The binder covers a patch of a bacterial IS200-like transposase domain where a strand surface of hydrophobic residues and histidines meets a helix and nearby loops.

Target sequence: MHVHLVFVTKYRRGVFDDEMLTRCEKIMRKVCEDFEAELKEFNGERDHVHLLINYPPKIAVSKLVNSLKGVSARRIRQEFTGRINRATMHGHLWSPSYFSASCGGAPLAIVRQYIEQQKRPL

Starting nanobody: QGQLVESGGGLVQPGGSLRLSCADAGDTFSNFIMAWYRQAPGKERELVARIFGEDLTTYADFVKGRFTISRDNAKSTLYLQMNSLKPEDTAMYYCAREEYTGGKKVYWGQGTRVTVSA

Folding the sequences together gives this model.
Amino acid sequence: MHVHLVFVTKYRRGVFDDEMLTRCEKIMRKVCEDFEAELKEFNGERDHVHLLINYPPKIAVSKLVNSLKGVSARRIRQEFTGRINRATMHGHLWSPSYFSASCGGAPLAIVRQYIEQQKRPL
Amino acid sequence: QGQLVESGGGLVQPGGSLRLSCADAGDTFSNFIMAWYRQAPGKERELVARIFGEDLTTYADFVKGRFTISRDNAKSTLYLQMNSLKPEDTAMYYCAREEYTGGKKVYWGQGTRVTVSA
């Protein structure tokens, strides 16, 4: 099953640069693998990320989201401590809300193109 | 599918405010991606803001906290509150509904003109 997720930073703070997004993608991919899921596409901008995930029907998307947000917040703060603390004003990285949409009605290539078109920061 | 009709554009001085509205006459799907785009003369159309579902919002870097996108799903209406307007915000502003059902489709409104000048 495929899901399109969008996470935004707390208060939409401009946290990410290209290096952080690259690390965020690798961290999200590892979390997906631990859930026996596959991160099909990832992209982002300064204050949000898009994920396309193929996941087993037995997995609750809310549990996957909790792990994706929790693990990435801890790992990104560990690896970029000063920059993350300043950018988040020492608060949470992610907003508690998220967008989730099933991709079952759309061709995956179209959803991937949509995600790829997001404009990464310099 | 429904038609998107923008309103609320006009002439405003720098530092002023406008609220754009976009009525979606035919569709109230709460899982829509809705957006505002703008096009200045001689430039390509560019994203201003998106709202995913009811309240998850993202903004282009040039917005810098000056604009707020919102929606009222009961009224099938998308809003863009624009504050601290600058001359470079002068453009035609377009409402868009971005859908994946049956392929990628973007439904555009007719646009509403915003002019920011002294």

All structures and binding effects described here come from computational prediction, not from experiment. Numbering is sequential along each chain rather than by an antibody scheme.

At the start, the binder's CDR2 lies across target Val6, Val8, His50 and Phe99, while CDR3 meets the target helix at Ile110, Val111 and Tyr114. Each trial is compared with the baseline, the best design so far.

## Trial 1: positions 56 and 100

Changing Leu56 to Gln and Tyr100 to Phe ranks lower. Leu56 rests on target Val6, Val8, Tyr98 and Phe99, and Tyr100 on target Ala106, Val111 and Tyr114. The variant has no reliable placement, but a polar amide plausibly suits leucine's greasy patch poorly.

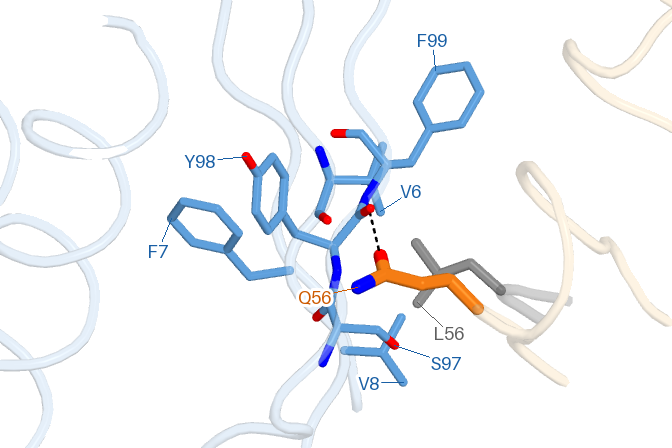
Leu56 to Gln near target Val6, Val8 and Phe99, with the old side chain gray, the new orange and the target blue. These views use one predicted model apiece and draw its polar contacts as dashes; the discussion ignores those that don't recur across predictions.

## Trial 2: positions 33 and 100

Ile33 to Val with Tyr100 to Phe is predicted to bind more weakly. Both original residues touch target Tyr114. Trimming them may loosen that packing, though the new arrangement is uncertain.

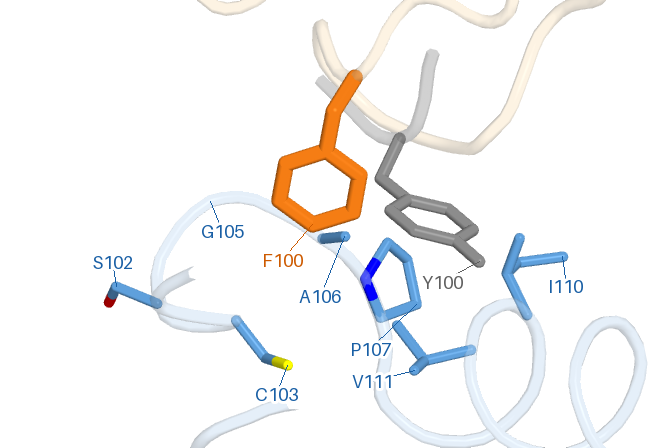
Tyr100 to Phe, overlaid on the baseline pose, near target Ala106 and Val111.

## Trial 3: positions 100 and 104

Tyr100 to Pro with Lys104 to Arg ranks far higher and becomes the baseline. Pro100 keeps contact with target Val111 and Tyr114 but leaves Ala106, and Arg104 gives up lysine's contact with target Ile110. Binder Thr101 now reaches target Ala101 and Cys103. Compact, rigid proline may reshape the loop favorably, although neither change is tested alone.

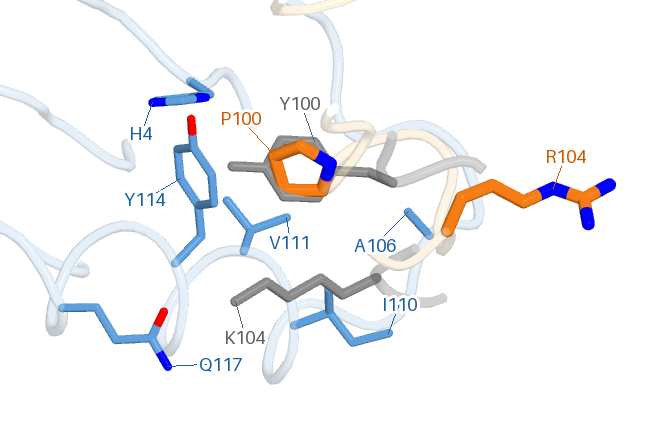
Tyr100 to Pro and Lys104 to Arg beside target Ile110, Val111 and Tyr114.

## Trial 4: positions 100 and 101

Pro100 to Arg and Thr101 to Ile together rank far lower. In the baseline, Pro100 meets the helix and Thr101 lies along target Ala101, Ser102 and Cys103. The variant cannot be placed confidently; a long, charged arginine may fit badly beside target Val111.

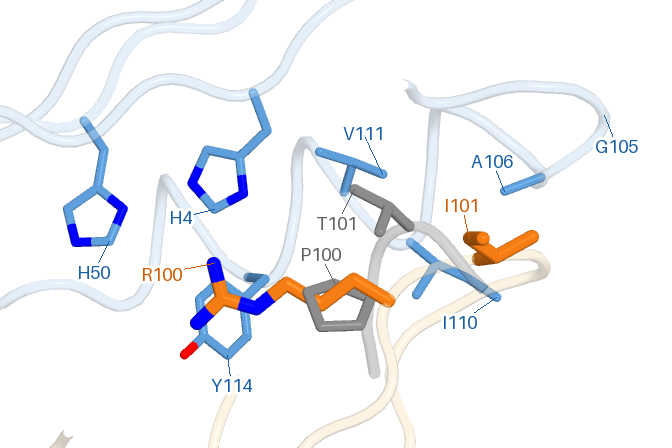
Pro100 to Arg and Thr101 to Ile, overlaid on the baseline pose, near target Val111 and Tyr114.

## Trial 5: positions 53 and 98

With Gly53 to Val and Glu98 to Pro, the design is predicted to bind far more weakly. Gly53 only grazes target Phe99, whereas Glu98 hydrogen-bonds to target Tyr114. No dependable pose emerges, but proline cannot supply that side-chain bond, and both changes restrict the backbone.

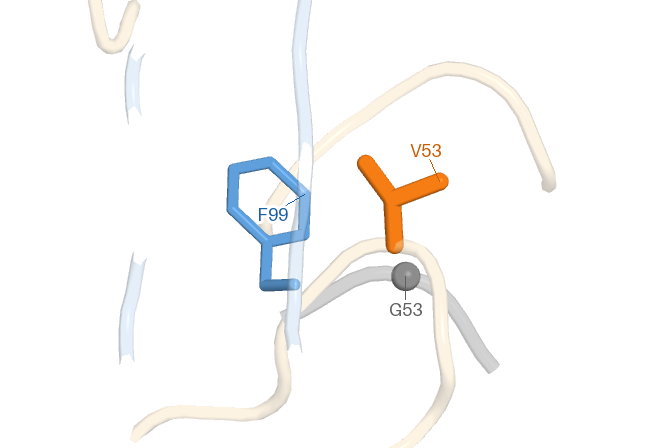
Gly53 to Val, overlaid on the baseline pose, beside target Phe99.

## Trial 6: positions 52 and 103

Phe52 to Trp with Gly103 to Trp ranks far lower. Phe52 sits against target Val6, His50 and Phe99, while Gly103 skims target Ala106 and Ile110. Either tryptophan could be too bulky, though the modelled complex is too uncertain to tell.

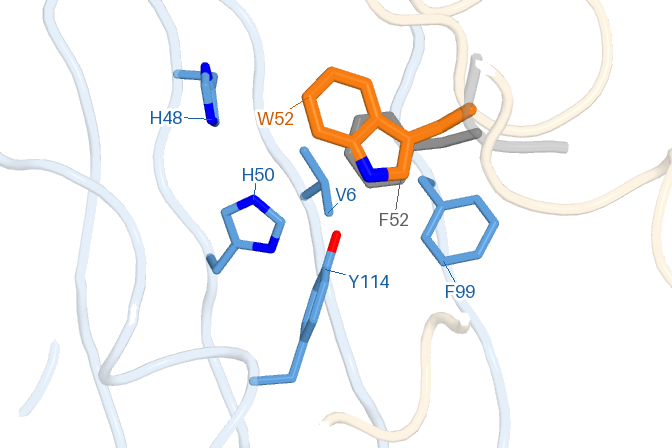
Phe52 to Trp near target Val6, His50 and Phe99.

## Trial 7: positions 50 and 52

Changing Arg50 to Asn and Phe52 to Asn ranks far lower. Arg50 hydrogen-bonds to target Tyr114 and Gln118. Asparagine probably lacks both arginine's reach and phenylalanine's broad face for covering the strands, and the variant finds no convincing position.

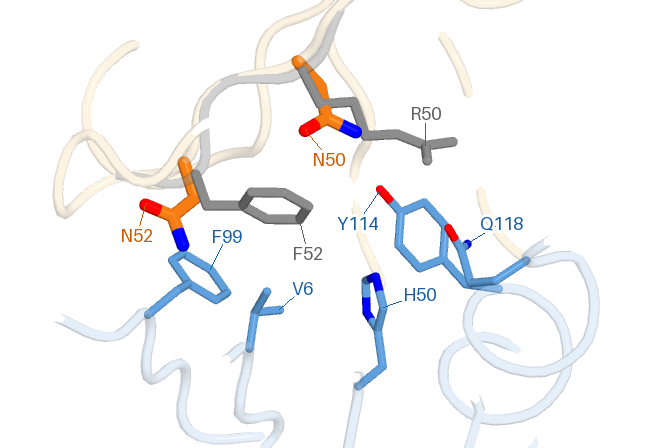
Arg50 to Asn and Phe52 to Asn, overlaid on the baseline pose, near target Phe99, Tyr114 and Gln118.

## Trial 8: positions 100 and 101

Pro100 to Tyr with Thr101 to Ser is predicted to bind much more weakly. The binder shifts: Tyr100 hydrogen-bonds to target His48 and leans on His50, while Ser101 merely brushes target Gly105. Binder Ile33 loses target Tyr114, and Arg50 loses its bonds to target Tyr114 and Gln118. The new contacts apparently cannot compensate.

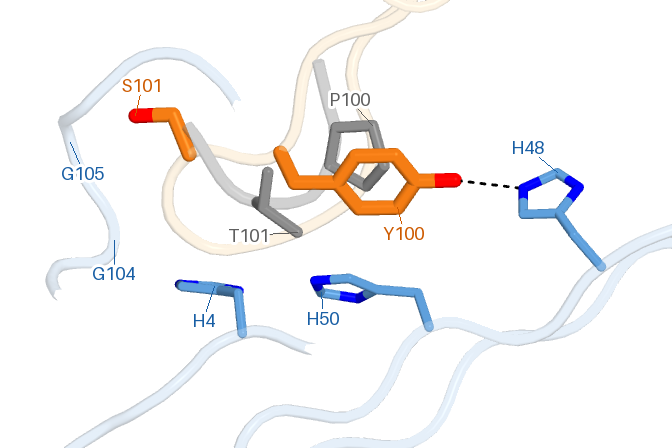
Pro100 to Tyr and Thr101 to Ser near target His48, His50 and Gly105, with the old binder overlaid on the new pose.

## Trial 9: positions 100 and 101

Pro100 to Phe with Thr101 to Ser ranks far lower. The baseline's contacts with the target helix and Ala101 to Cys103 give way to an unreliable pose. As in trial 8, an aromatic ring may disturb a loop shape that proline supports.

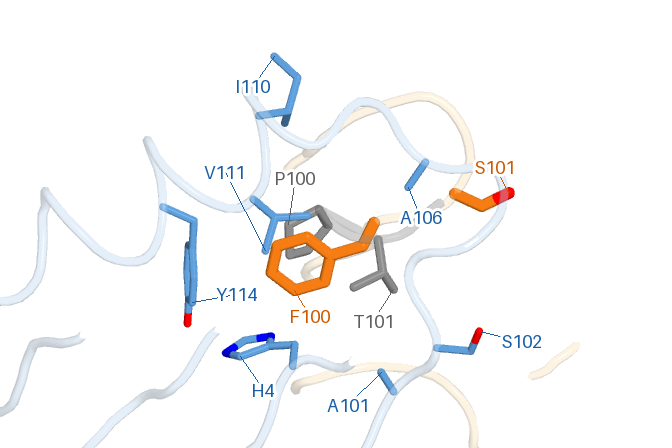
Pro100 to Phe and Thr101 to Ser near target Ala101, Val111 and Tyr114.

## Trial 10: positions 52 and 58

A design with Phe52 to Val and Thr58 to Asp ranks far lower. Its placement is uncertain, but valine likely covers less of the strands than phenylalanine, and aspartate puts a charge where Thr58 rests on target His48.

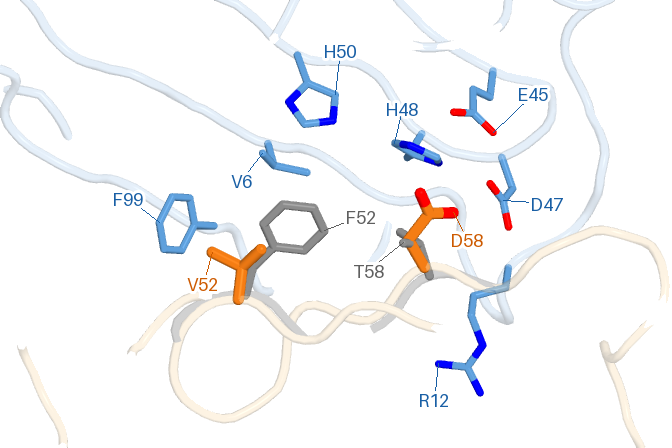
Phe52 to Val and Thr58 to Asp, overlaid on the baseline pose, near target Val6, His48 and Phe99.

## Trial 11: positions 57 and 103

Thr57 to Tyr with Gly103 to Ile is predicted to bind more weakly. Tyr57 replaces a hydrogen bond to target Arg12 with simple packing, Ile103 finds no lasting partner, and binder Thr101 loses target Ala101. The added bulk seems to buy little.

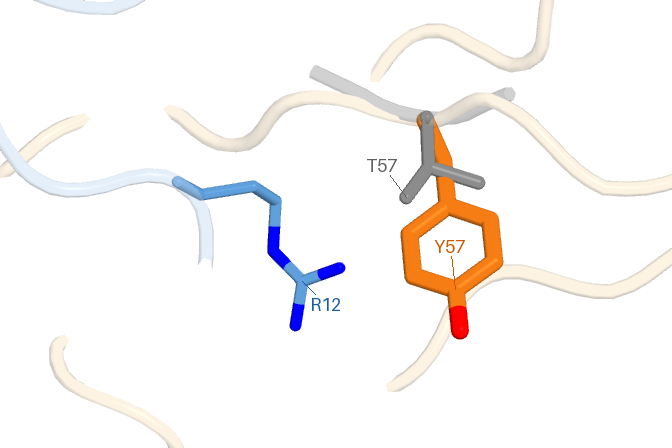
Thr57 to Tyr beside target Arg12.

## Trial 12: positions 56 and 58

Leu56 to Ile and Thr58 to Arg rank far lower as a pair. Both original residues lie on the target strands, and no trustworthy pose remains. Isoleucine's different branching may spoil the fit, or arginine may crowd target His48.

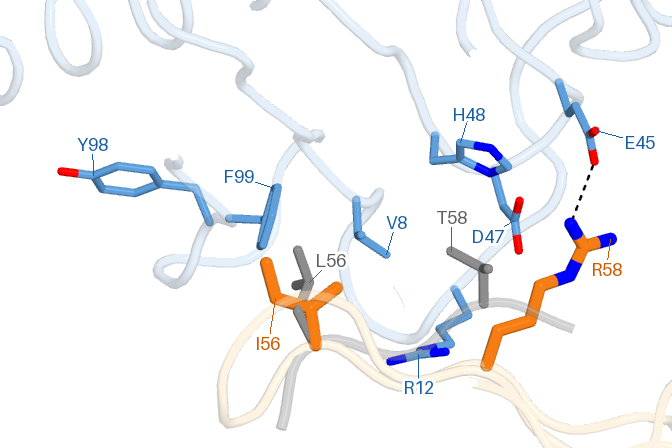
Leu56 to Ile and Thr58 to Arg near target Val8, His48 and Phe99.

## Trial 13: positions 57 and 103

Thr57 to Ala with Gly103 to Gln is predicted to bind far more weakly. Ala57 loses the hydrogen bond to target Arg12, and Gln103 makes no consistent contact. Binder Pro100 also leaves target Val111, and Thr101 leaves target Ala101 and Cys103, suggesting that both loops loosen.

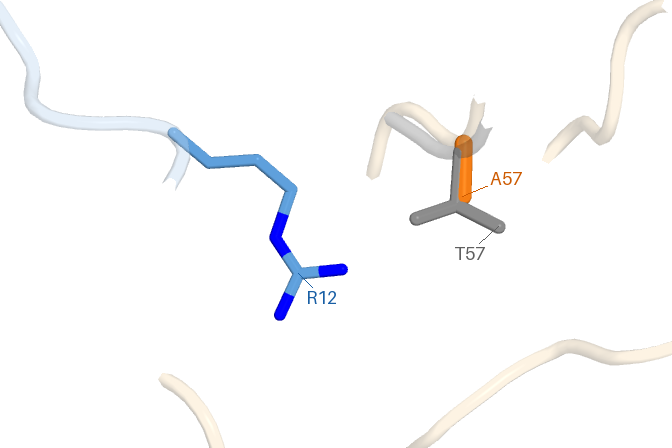
Thr57 to Ala beside target Arg12.

## Trial 14: positions 57 and 101

Thr57 to Ser with Thr101 to Ser ranks higher, and both changes carry forward. Ser57 keeps the hydrogen bond to target Arg12, while Ser101 retains only target Cys103 among threonine's packing partners. These contacts do not explain the gain.

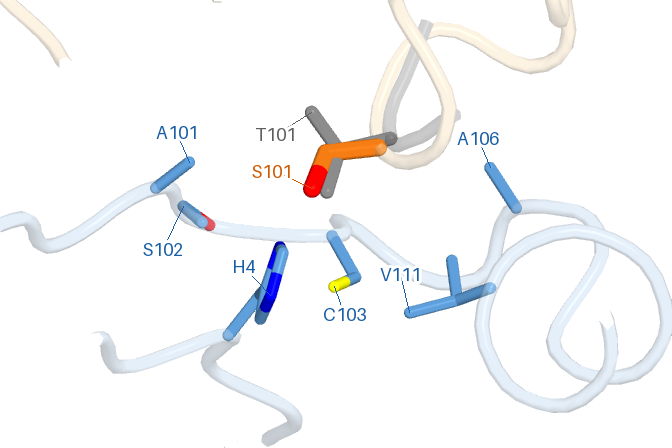
Thr101 to Ser near target Ala101, Ser102 and Cys103.

## Trial 15: positions 57 and 98

Changing Ser57 to Trp and Glu98 to Val ranks far lower. Hydrophobic residues replace those that hydrogen-bond to target Arg12 and Tyr114. Losing these bonds is a plausible cause, though the variant's pose is unresolved.

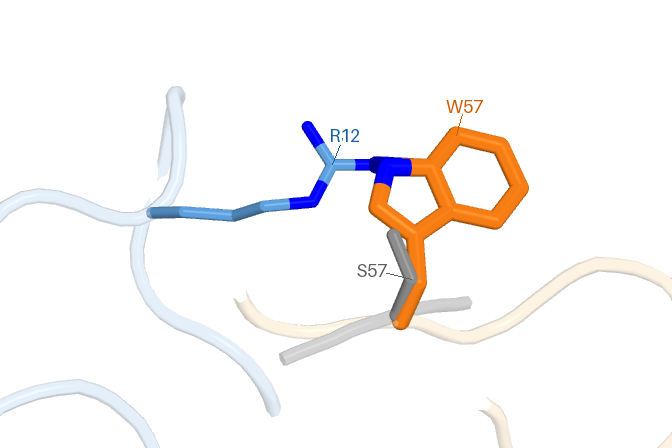
Ser57 to Trp beside target Arg12.

## Trial 16: positions 52 and 102

Phe52 to Tyr with Gly102 to Gln is predicted to bind more tightly and becomes the baseline. Tyr52 preserves the packing on target Val6, His50 and Phe99 and adds a hydrogen bond to His50. Gln102 lightly touches target Ser102 and Ala106, where glycine has no steady partner, and binder Arg50 gains packing against target Tyr114. The hydroxyl may help, but its contribution is not isolated.

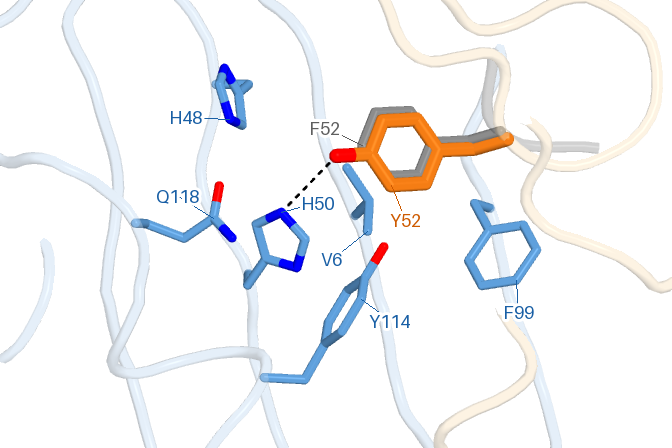
Phe52 to Tyr near target Val6, His50 and Phe99.

## Trial 17: positions 101 and 103

Ser101 to Gly with Gly103 to Leu ranks far lower. Leu103 settles against target Pro107, but Gly101 loses target Cys103. Packing also disappears between binder Arg50 and target Tyr114, and between binder Pro100 and target Val111, which probably outweighs the added contact.

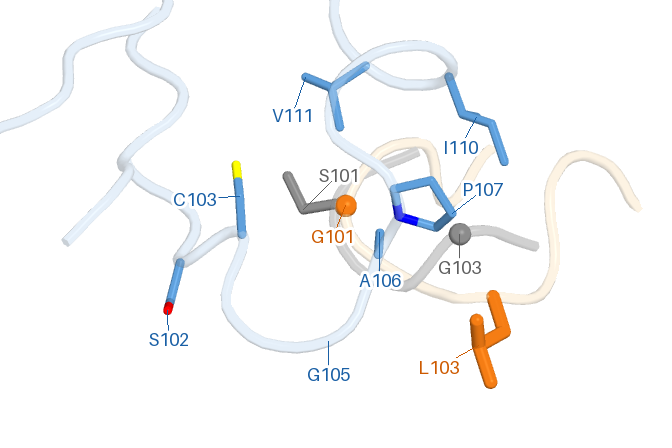
Ser101 to Gly and Gly103 to Leu near target Cys103, Pro107 and Val111.

## Trial 18: positions 53 and 101

With Gly53 to Asn and Ser101 to Lys, the design is predicted to bind much more weakly. Asn53 grazes target Tyr98 instead of Phe99, and Lys101 trades target Cys103 for Ala106. Binder Arg50 and Pro100 lose the same packing as in trial 17, perhaps because lysine displaces the loop.

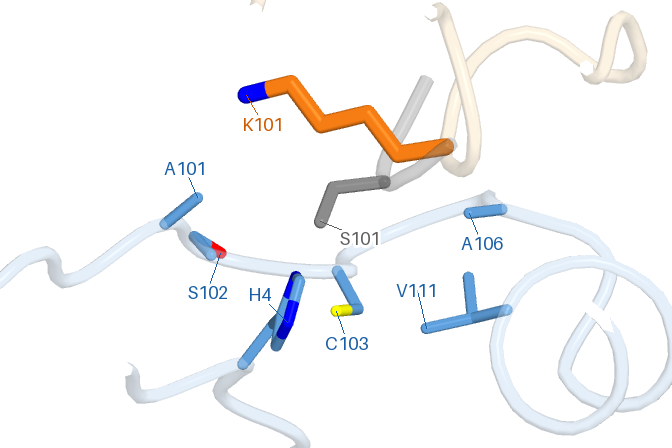
Ser101 to Lys near target Cys103 and Ala106.

## Trial 19: positions 52 and 100

Tyr52 to Phe with Pro100 to Phe ranks far lower. The pair removes the hydroxyl beside target His50 and the proline against target Val111 and Tyr114. Without a reliable pose, the cost cannot be assigned to either.

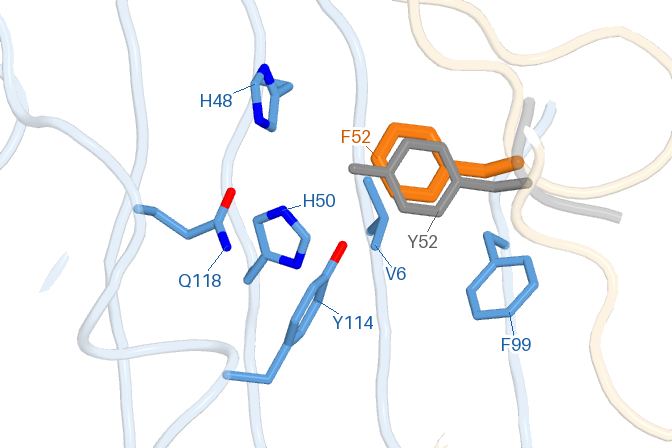
Tyr52 to Phe near target Val6, His50 and Phe99.

## The resulting design

The best design is that of trial 16, which ranks far higher than the start and has a moderately confident predicted interface. It carries Phe52 to Tyr, Thr57 to Ser, Tyr100 to Pro, Thr101 to Ser, Gly102 to Gln and Lys104 to Arg.

Final sequence: QGQLVESGGGLVQPGGSLRLSCADAGDTFSNFIMAWYRQAPGKERELVARIYGEDLSTYADFVKGRFTISRDNAKSTLYLQMNSLKPEDTAMYYCAREEPSQGRKVYWGQGTRVTVSA

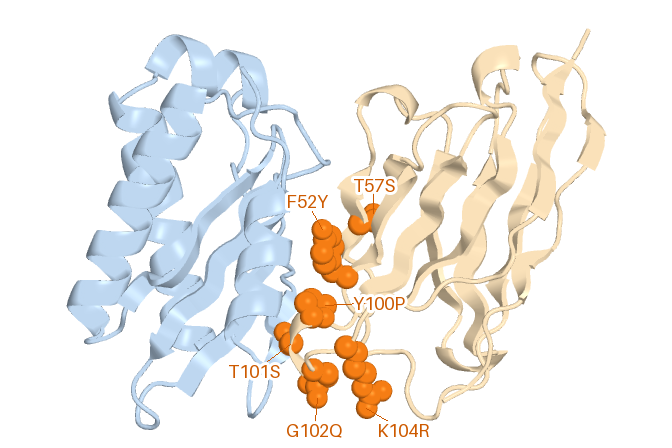
The final complex, with the target pale blue, the binder pale orange and the changed side chains as orange spheres.

## What this target wants

The predictions favor a binder that holds the strands and helix together. On the strands, they favor Leu56 for hydrophobic packing, Tyr52 for packing plus a hydrogen bond to target His50, and Thr58 against target His48. At the helix, binder Ile33 and Pro100 provide nonpolar contact with target Tyr114, while Arg50 and Glu98 hydrogen-bond to it.

Small hydroxyl side chains are favored at binder position 101, against target Cys103, and at 57, although the bond from Ser57 to target Arg12 is not among the final model's main contacts.

Because every change is paired, lessons about single positions remain inferences. The predictions argue against replacing binder Gly53 or Gly103, putting tryptophan or a small residue at 52, placing bulky residues at 57, 100 or 101, and removing the hydrogen-bond partners of target Tyr114.